# Fitting an antibody to a DUF1858 protein

Our target is a bacterial DUF1858 domain-containing protein: MKKKKIEISLESNIMEIIENYPEAIEVFVEYNLPCVGCSAARYESIKDIVAEFGIDGDELIGKIKEGIN

We start from this antibody Fv, with each chain numbered sequentially: VH: EVQLLESGGGVVQPGGSLRLSCAASGFTLSDYSMNWVRQAPGRGLEWVSAIDRVLGSIYYADSVKGRFTISRDNSKNTLYLQMNSLRAEDTAVYYCAKLFYFLDELLGKDPRPYWGQGTLVTVSS VL: DIVMTQSPLSLPVTPGEPASISCRSSQSLVFFFGKNTLDWYLQKPGQSPQLLIYLASNRASGVPDRFSGSGSGTDFTLKISRVEAEDVGVYYCMQNGRKRSTFGQGTRLEIK

Computed backbone of the complex, before any changes:
Amino acid sequence: MKKKKIEISLESNIMEIIENYPEAIEVFVEYNLPCVGCSAARYESIKDIVAEFGIDGDELIGKIKEGIN
Amino acid sequence: EVQLLESGGGVVQPGGSLRLSCAASGFTLSDYSMNWVRQAPGRGLEWVSAIDRVLGSIYYADSVKGRFTISRDNSKNTLYLQMNSLRAEDTAVYYCAKLFYFLDELLGKDPRPYWGQGTLVTVSS
Amino acid sequence: DIVMTQSPLSLPVTPGEPASISCRSSQSLVFFFGKNTLDWYLQKPGQSPQLLIYLASNRASGVPDRFSGSGSGTDFTLKISRVEAEDVGVYYCMQNGRKRSTFGQGTRLEIK
């Protein structure tokens, strides 16, 4: 059975995405984002990290959804 | 048994072109990120290019960007490197490689690296 | 790109003696789940590179326990407790946690 689909949005918690969809880590690597699983992580949601690094949030979400497939 | 077999190397003049092929067997090439790594005679290893499995994103070393094109043909389980505008400094053995990557293990895939035997490209006038 | 700097670049060793190779990265290699994405490869004469150590400290299958890796962040070390003749070759550290993989310059280990 394939994984149950989960809605991914700007409000989504990054660690929850990674825990359910480890594939998403490769997307964060493509955007050269810092280690979000390290103890010093400053952001909780996709909205937070895209704001911090000036990333197009809709683009990032689209890439994450594509990678999960 | 996993194998990577490079071909297409040879002698070419500066400004010329070559296309390298890497036939994979024992695994599905499109399930993994794949790399070209080169080694000039008597020199160290230099990463050249990669194609990422998850998004199909393509990366190049600055020294080859704009001149080399990585691609793959999933129906033939084969990786390619199109090399244009070749220079003397491109002379090297070119390896096709799947590098160790811990995310492969998390995804239930084989994280182990595999390297071909290499194909020699000589650019000389 | 992350620059990987090895030292020494040439390492003559008497058989039975220990050897140590340093690798320093220009940026932290700490990745998701606290993993240090630093791998060590050995290229023996006339061969393709082979994996020795992955994620800084884990020995690959079939690698003798005289090989060990340590370090975190930007500083990493490969140690050989007692060098044997079969250990001759060029040792590379490599990072593969970012988009573009990078190798150190290589350390040539030779028997003197």
């Amino acid at each position: 059975m394939k994984k149950k689909k989960i809605e991914i949005s700007l409000e989504s918690n990054i660690m929850e995405i990674i825990e359910n969809y480890p594939e998403a880590i490769e997307v964060f690597v493509e955007y050269n984002l810092p280690c979000v699983g390290c103890s010093a992580a400053r952001y909780e949601s996709i909205k937070d990290i895209v704001a911090e690094f000036g990333i197009d949030g809709d683009e990032l979400i689209g890439k994450i959804k594509e990678g999960i497939n | 048994e996993v194998q990577l077999l490079e071909s297409g190397g040879g002698v070419v003049q500066p400004g010329g072109s070559l296309r390298l092929s890497c036939a994979a067997s024992g695994f599905t090439l499109s399930d993994y990120s794949m790399n070209w790594v080169r080694q000039a005679p008597g020199r160290g290893l230099e990463w050249v290019s990669a194609i990422d499995r998850v998004l199909g994103s393509i990366y190049y070393a600055d020294s080859v960007k704009g001149r080399f094109t990585i691609s793959r043909d999933n129906s033939k389980n084969t990786l390619y490197l199109q090399m244009n505008s070749l220079r003397a400094e491109d002379t090297a053995v070119y390896y096709c490689a799947k590098l160790f990557y811990f995310l492969d293990e998390l995804l239930g895939k084989d994280p182990r690296p595999y390297w071909g035997q290499g194909t020699l490209v000589t650019v000389s006038s | 790109d992350i620059v990987m700097t090895q030292s020494p670049l040439s390492l003559p060793v008497t058989p039975g003696e220990p050897a140590s190779i340093s690798c320093r990265s220009s940026q932290s290699l700490v990745f998701f789940f606290g993993k240090n994405t630093l791998d060590w490869y050995l290229q023996k004469p006339g061969q393709s590179p082979q994996l020795l150590i992955y994620l800084a400290s884990n020995r690959a299958s079939g690698v003798p326990d005289r090989f060990s890796g340590s370090g975190s962040g930007t500083d990493f070390t490969l140690k050989i407790s007692r060098v044997e003749a079969e250990d001759v070759g060029v040792y590379y550290c490599m990072q593969n946690g970012r988009k573009r993989s990078t190798f150190g310059q290589g350390t040539r280990l030779e028997i003197k």

Every structure and binding effect you will meet here is a computed prediction rather than a measurement.

## Around the target's helices

Our first mutant combines heavy S57E, heavy L103K and light K99R. Our model estimates that together they diminish binding. In the starting design, heavy Ser57 hydrogen-bonds to target Glu30, heavy Leu103 rests against target Ile25 and Glu26, and light Lys99 lies along target Val29 and Glu30, bonding to the latter's backbone. The mutant cannot be placed reliably. A new carboxylate beside Glu30 may be repelled, but we cannot separate the three effects. The starting design remains the current lead.

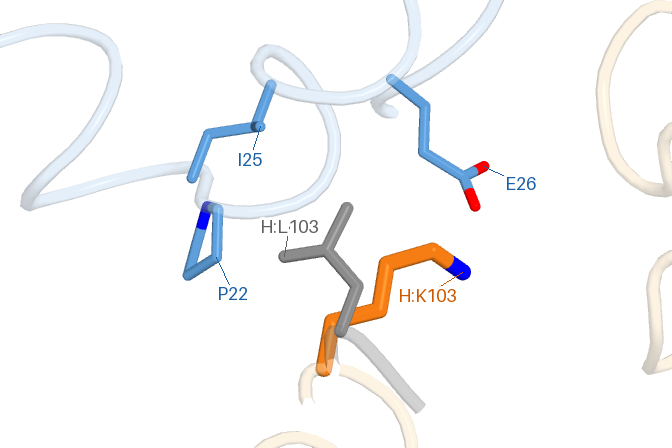
Heavy L103K is laid onto the starting pose near target Pro22, Ile25 and Glu26, with the old side chain gray, the new one orange and the target's residues blue. Here and below, any dashes link polar atoms that lie close in one sampled model; some don't hold up in repeat predictions, and the text doesn't count them.

Now take light F31M, in CDR-L1. With this substitution, the antibody's predicted hold on the target is about the same. The phenylalanine sits against target Ile25 and Val29, whereas methionine only grazes target Val29 and Cys38. Meanwhile, light Lys99 gains a salt bridge to target Glu26, which may offset the lost packing. We keep the phenylalanine.

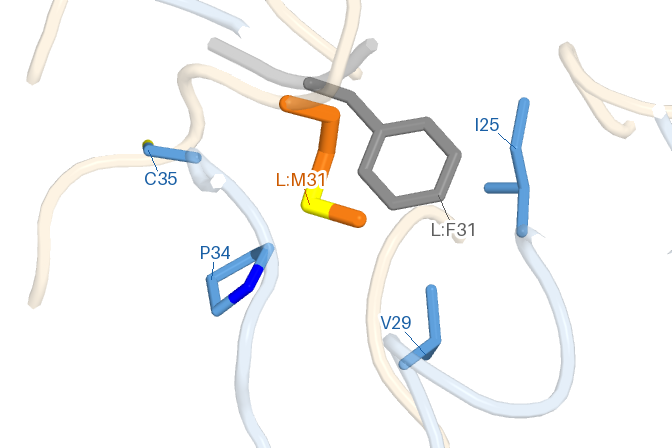
Light F31M is shown with target Ile25, Val29, Pro34 and Cys35.

Next comes heavy L107S, in CDR-H3. Scoring it suggests essentially unchanged binding. Leucine covers target Pro22 and Glu23, and the shorter serine scarcely reaches them. We can infer that this contact contributes little, however snug it looks. The current lead stays.

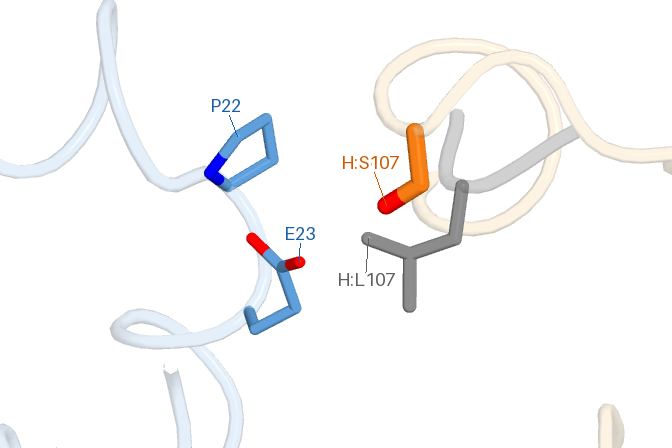
Heavy L107S is shown beside target Pro22 and Glu23.

What about heavy Y59D, heavy L107I and light F32L together? We estimate that they weaken binding. In the current lead, heavy Tyr59 brushes target Glu30, and heavy Leu107 makes the contacts we just met. Light Phe32 nestles among target Ile18, Ile25, Phe28 and Val36, a hydrophobic patch where helix meets loop. We have no trustworthy pose for the mutant. Aspartate might repel Glu30, or leucine might fill the patch less well than a ring. We carry none of these forward.

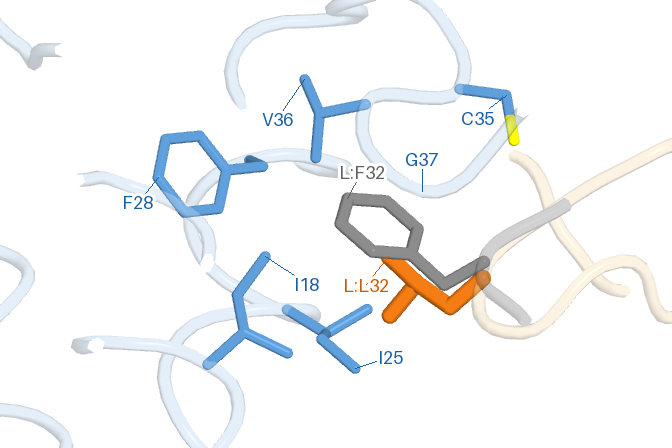
Light F32L is overlaid on the earlier pose among target Ile18, Ile25, Phe28 and Val36.

## CDR-H2 and the glutamates

We turn to the neighbours heavy D52N and heavy R53E. Scoring the pair suggests poorer binding. Heavy Asp52 sits close to target Glu26 and Glu30, like charge against like, while heavy Arg53 has no steady partner on the target. Neutralizing the aspartate should ease repulsion, yet swapping arginine for glutamate leaves the loop more negative overall. That could explain the result, although the new geometry is uncertain. Both are set aside.

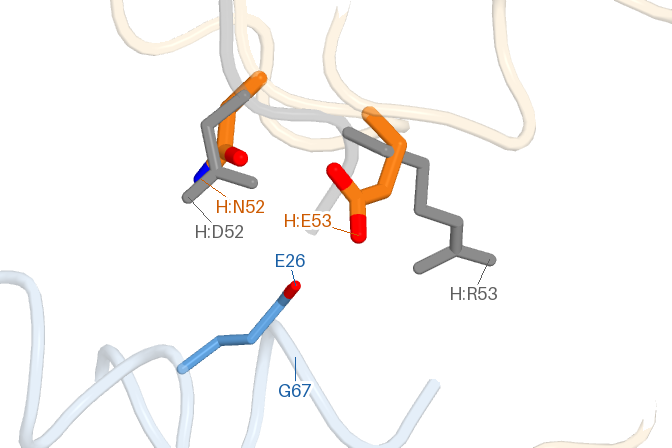
Heavy D52N and R53E are overlaid on the earlier pose near target Glu26 and Gly67.

One residue along is heavy V54L. With it, the modelled grip is roughly unchanged. Valine leans on target Glu26 and Gly67. The leucine mutant has no dependable pose, so contacts cannot tell us why the extra bulk seems tolerated. We stay with valine.

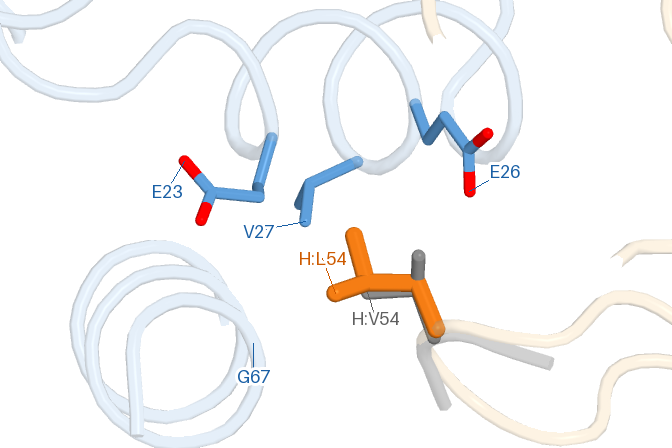
Heavy V54L is shown with target Glu23, Glu26, Val27 and Gly67.

## The surface around target Ile25

Back in CDR-L1, we try light F33M. Our model estimates that it reduces binding. The original ring lies against target Ile18 and Ile25, and we cannot say with confidence where methionine goes. Since this substitution comes alone, it suggests that hydrophobicity is not enough here: a broad, rigid ring may cover those isoleucines better than a flexible chain. Phenylalanine stays.

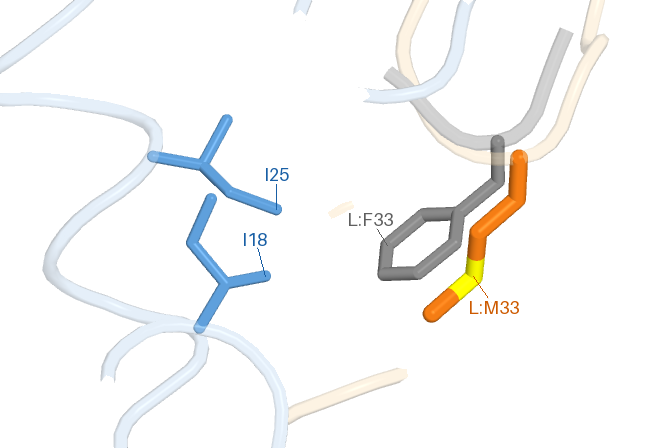
Light F33M is shown beside target Ile18 and Ile25.

The next mutant pairs heavy L103Q with light F31S. With these, the hold is predicted to loosen. Both original side chains press on target Ile25, and both replacements are polar. No reliable pose emerges, but a reasonable inference is that the hydrophobic surface loses some of its cover. Remember that methionine, still nonpolar, is tolerated at light position 31. The current lead stands.

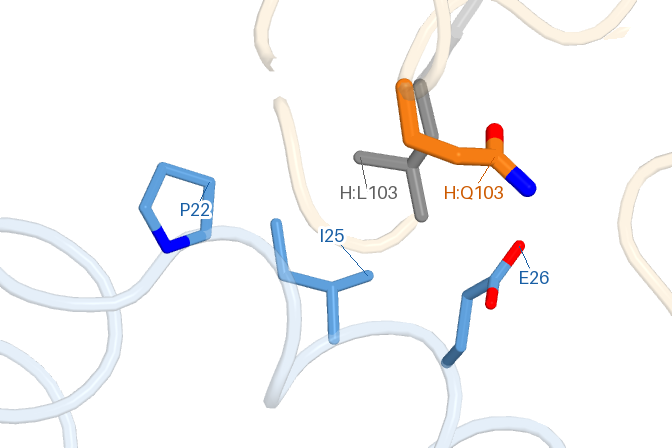
Heavy L103Q is overlaid on the earlier pose near target Pro22, Ile25 and Glu26.

## Target Glu30 and the adjoining loop

Consider heavy Y59R, in CDR-H2. Scoring it suggests better binding. Tyrosine only skims target Glu30, and arginine likewise makes glancing contact with target Val29 and Glu30. Elsewhere, light Phe33 picks up target Glu19, and light Arg98 settles against target Pro34. The local contacts explain little, though a positive charge plausibly suits this acidic neighbourhood even at a distance. This mutant becomes the current lead.

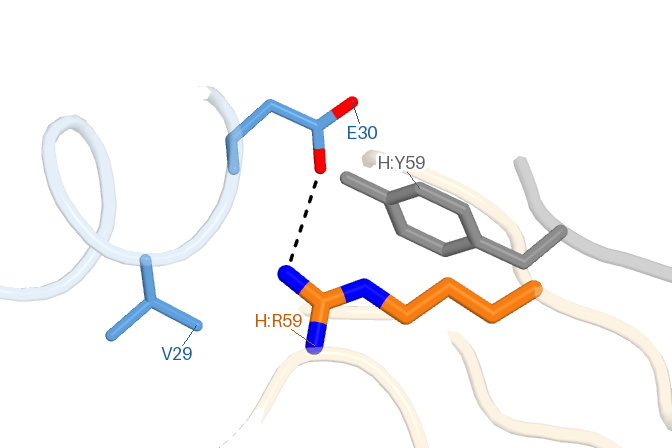
Heavy Y59R is shown beside target Val29 and Glu30.

On that background we make heavy R59M and light F32Y. Our model estimates that binding hardly changes. Methionine gives up the arginine's faint contacts. Tyrosine stays on target Ile18, Ile25 and Val36, trades target Phe28 and Pro34 for Cys35, and hydrogen-bonds to the Val36 backbone. Across the interface, heavy Val54 loses its backbone hydrogen bond to target Glu26 and its contact with target Gly67, while heavy Leu55 leaves target Glu66. Gains and losses may cancel, and we adopt neither substitution here.

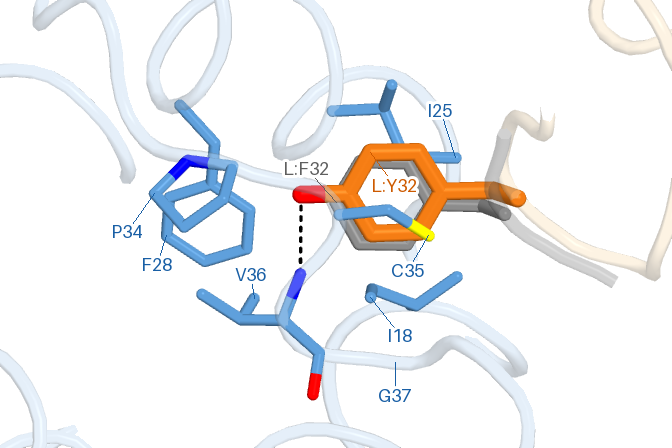
Light F32Y is shown among target Ile18, Ile25, Phe28 and the loop from Pro34 to Gly37.

## The acidic face and the CDR-L1 rings

Now for heavy S33D, in CDR-H1. With this substitution, the predicted hold loosens sharply. In the current lead, the serine hydrogen-bonds to target Glu26. Although we cannot place the mutant with confidence, the likely chemistry is simple: a hydroxyl that donates a hydrogen bond to glutamate becomes a carboxylate that repels it. We keep serine.

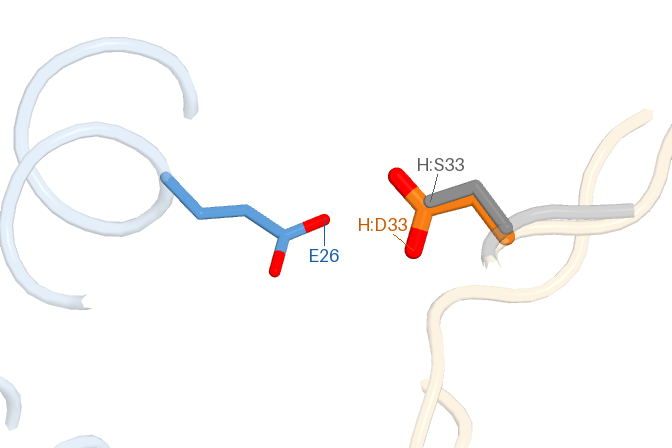
Heavy S33D is overlaid on the earlier pose beside target Glu26.

Next we combine heavy V54H, light F31L and light F32W. Scoring them suggests far poorer binding. Heavy Val54 had been touching target Glu26 and Gly67, with its backbone bonded to that glutamate. Light Phe31 and Phe32 shared the hydrophobic surface around target Ile25 and Pro34. Tryptophan or histidine may be too bulky for its site, but without a credible pose we cannot single out a cause. The current lead is unchanged.

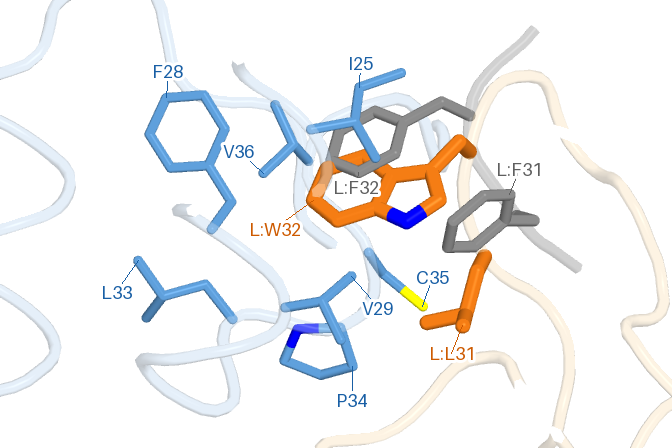
Light F32W and F31L are shown with target Ile25, Phe28, Val29 and the loop from Leu33 to Val36.

Another mutant brings together heavy S57K, light F31W and light F33I. Our model estimates a large drop in binding. In the current lead, heavy Ser57 only just reaches target Glu30. Light Phe31 covers target Ile25, Val29 and Pro34, and light Phe33 covers target Met15, Ile18 and Glu19. The new arrangement is unresolved. Losing the ring at light position 33 would echo the methionine result, though either companion substitution could also contribute. All three are dropped.

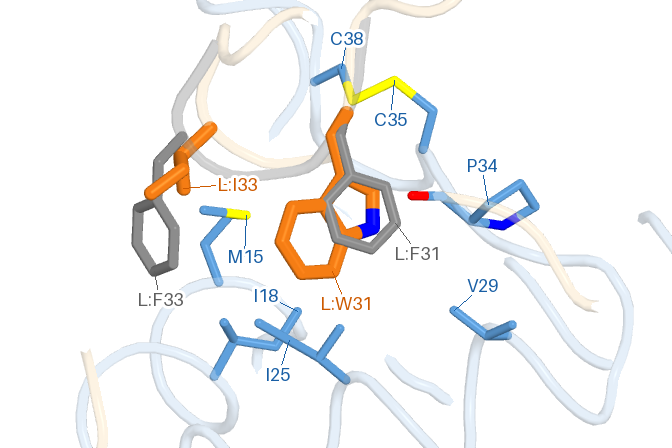
Light F31W and F33I are overlaid on the earlier pose near target Met15, Ile18, Ile25, Val29 and Pro34.

## Across CDR-H2 and CDR-L1

Here we pair heavy D52F with light F32Y. With these, the hold is predicted to tighten greatly. Heavy Phe52 lies against target Glu26 as the aspartate did, but brings no negative charge near target Glu26 and Glu30. Light Tyr32 keeps target Ile18, Ile25, Phe28 and Val36, exchanges target Pro34 for Cys35 and Gly37, and hydrogen-bonds to the Val36 backbone.

Light Lys99 also gains packing and a hydrogen bond with target Asn32. Some contacts go: heavy Leu103 with target Ile25, light Phe33 with target Met15, and light Arg98 with target Pro34.

Relief of repulsion is an appealing explanation, as is the tyrosine's new bond. But neither substitution is tested alone, and the earlier tyrosine mutant also lacked heavy Arg59, so the credit belongs to the pair. Both join the current lead.

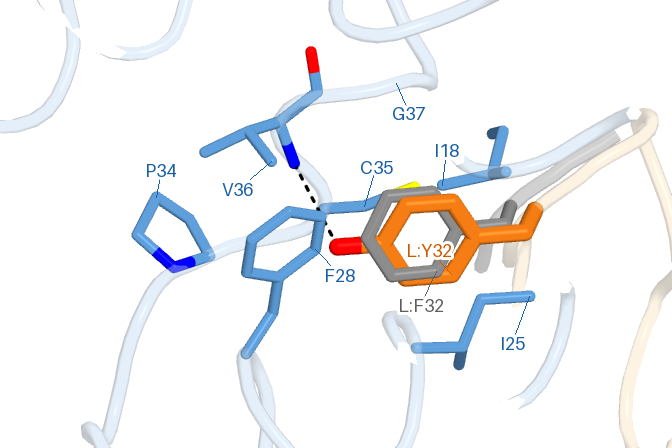
Light F32Y is shown with target Ile18, Ile25, Phe28, Cys35, Val36 and Gly37.

We then make heavy R59W, light V30L and light T37N. Scoring the trio suggests improved binding. Heavy Arg59 by now forms a salt bridge with target Glu30, and tryptophan replaces it with packing against the same residue. Light Leu30 rests on target Cys38, which the shorter valine hardly reached. Light position 37 has no steady target contact before or after.

Elsewhere, heavy Phe52 extends to target Glu30, the backbone of heavy Arg53 bonds to target Glu26, and heavy Leu103 regains target Ile25, while light Lys99 loses its packing against target Asn32. A closer overall fit may outweigh the lost salt bridge, though we cannot apportion the gain. All three are carried forward.

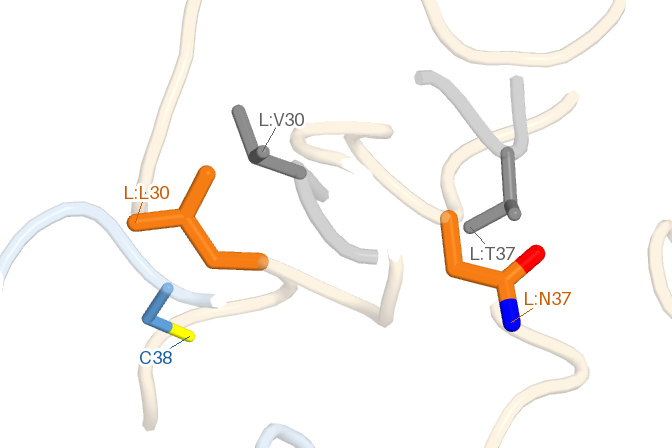
Light V30L and T37N are shown with target Cys38.

## The whole interface

That mutant is our best overall, and it is predicted to bind far better than the start, with moderate confidence in its modelled interface. It carries heavy D52F and Y59W, plus light V30L, F32Y and T37N.

Here is its sequence: VH: EVQLLESGGGVVQPGGSLRLSCAASGFTLSDYSMNWVRQAPGRGLEWVSAIFRVLGSIWYADSVKGRFTISRDNSKNTLYLQMNSLRAEDTAVYYCAKLFYFLDELLGKDPRPYWGQGTLVTVSS VL: DIVMTQSPLSLPVTPGEPASISCRSSQSLLFYFGKNNLDWYLQKPGQSPQLLIYLASNRASGVPDRFSGSGSGTDFTLKISRVEAEDVGVYYCMQNGRKRSTFGQGTRLEIK

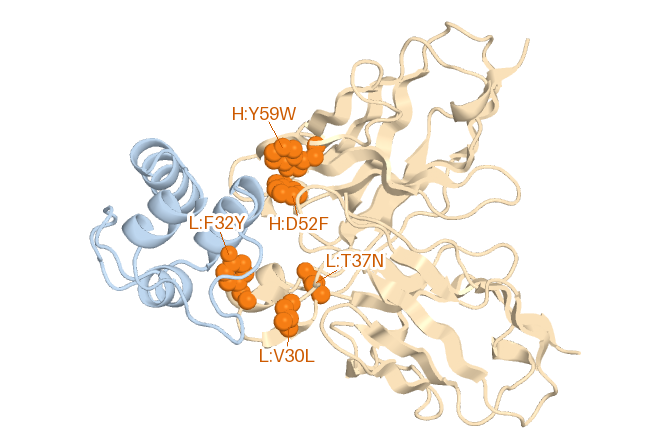
The final complex has the target in pale blue and the antibody in pale orange, with side chains that differ from the start as orange spheres.

So what does this target want? On its hydrophobic patch around Ile18, Ile25 and Phe28, the predictions favor the aromatic run of light Phe31, Tyr32 and Phe33, with methionine tolerated at 31 but not at 33. The tyrosine also offers a hydrogen bond to the target's loop backbone, at target Leu33 in the final model. Heavy Leu103 and light Leu30 add nonpolar cover nearby, whereas heavy Leu107 appears replaceable.

Around target Glu26 and Glu30, the predictions favor hydrogen-bond donors and uncharged packing. Heavy Ser33, heavy Ser57 and the CDR-H2 backbone supply the bonds, and heavy Phe52 and Trp59 supply the rings. Heavy Leu55, against target Val27, Lys63 and Glu66, and light Lys99, bonded to target Asn32, complete that face.

As for what to avoid, the predictions disfavor negative charge facing those glutamates, most clearly at heavy position 33. More tentatively, since the evidence comes from combined substitutions, they warn against tryptophan at light positions 31 and 32, and against trading the nonpolar side chains at heavy 103 and light 31 for polar ones.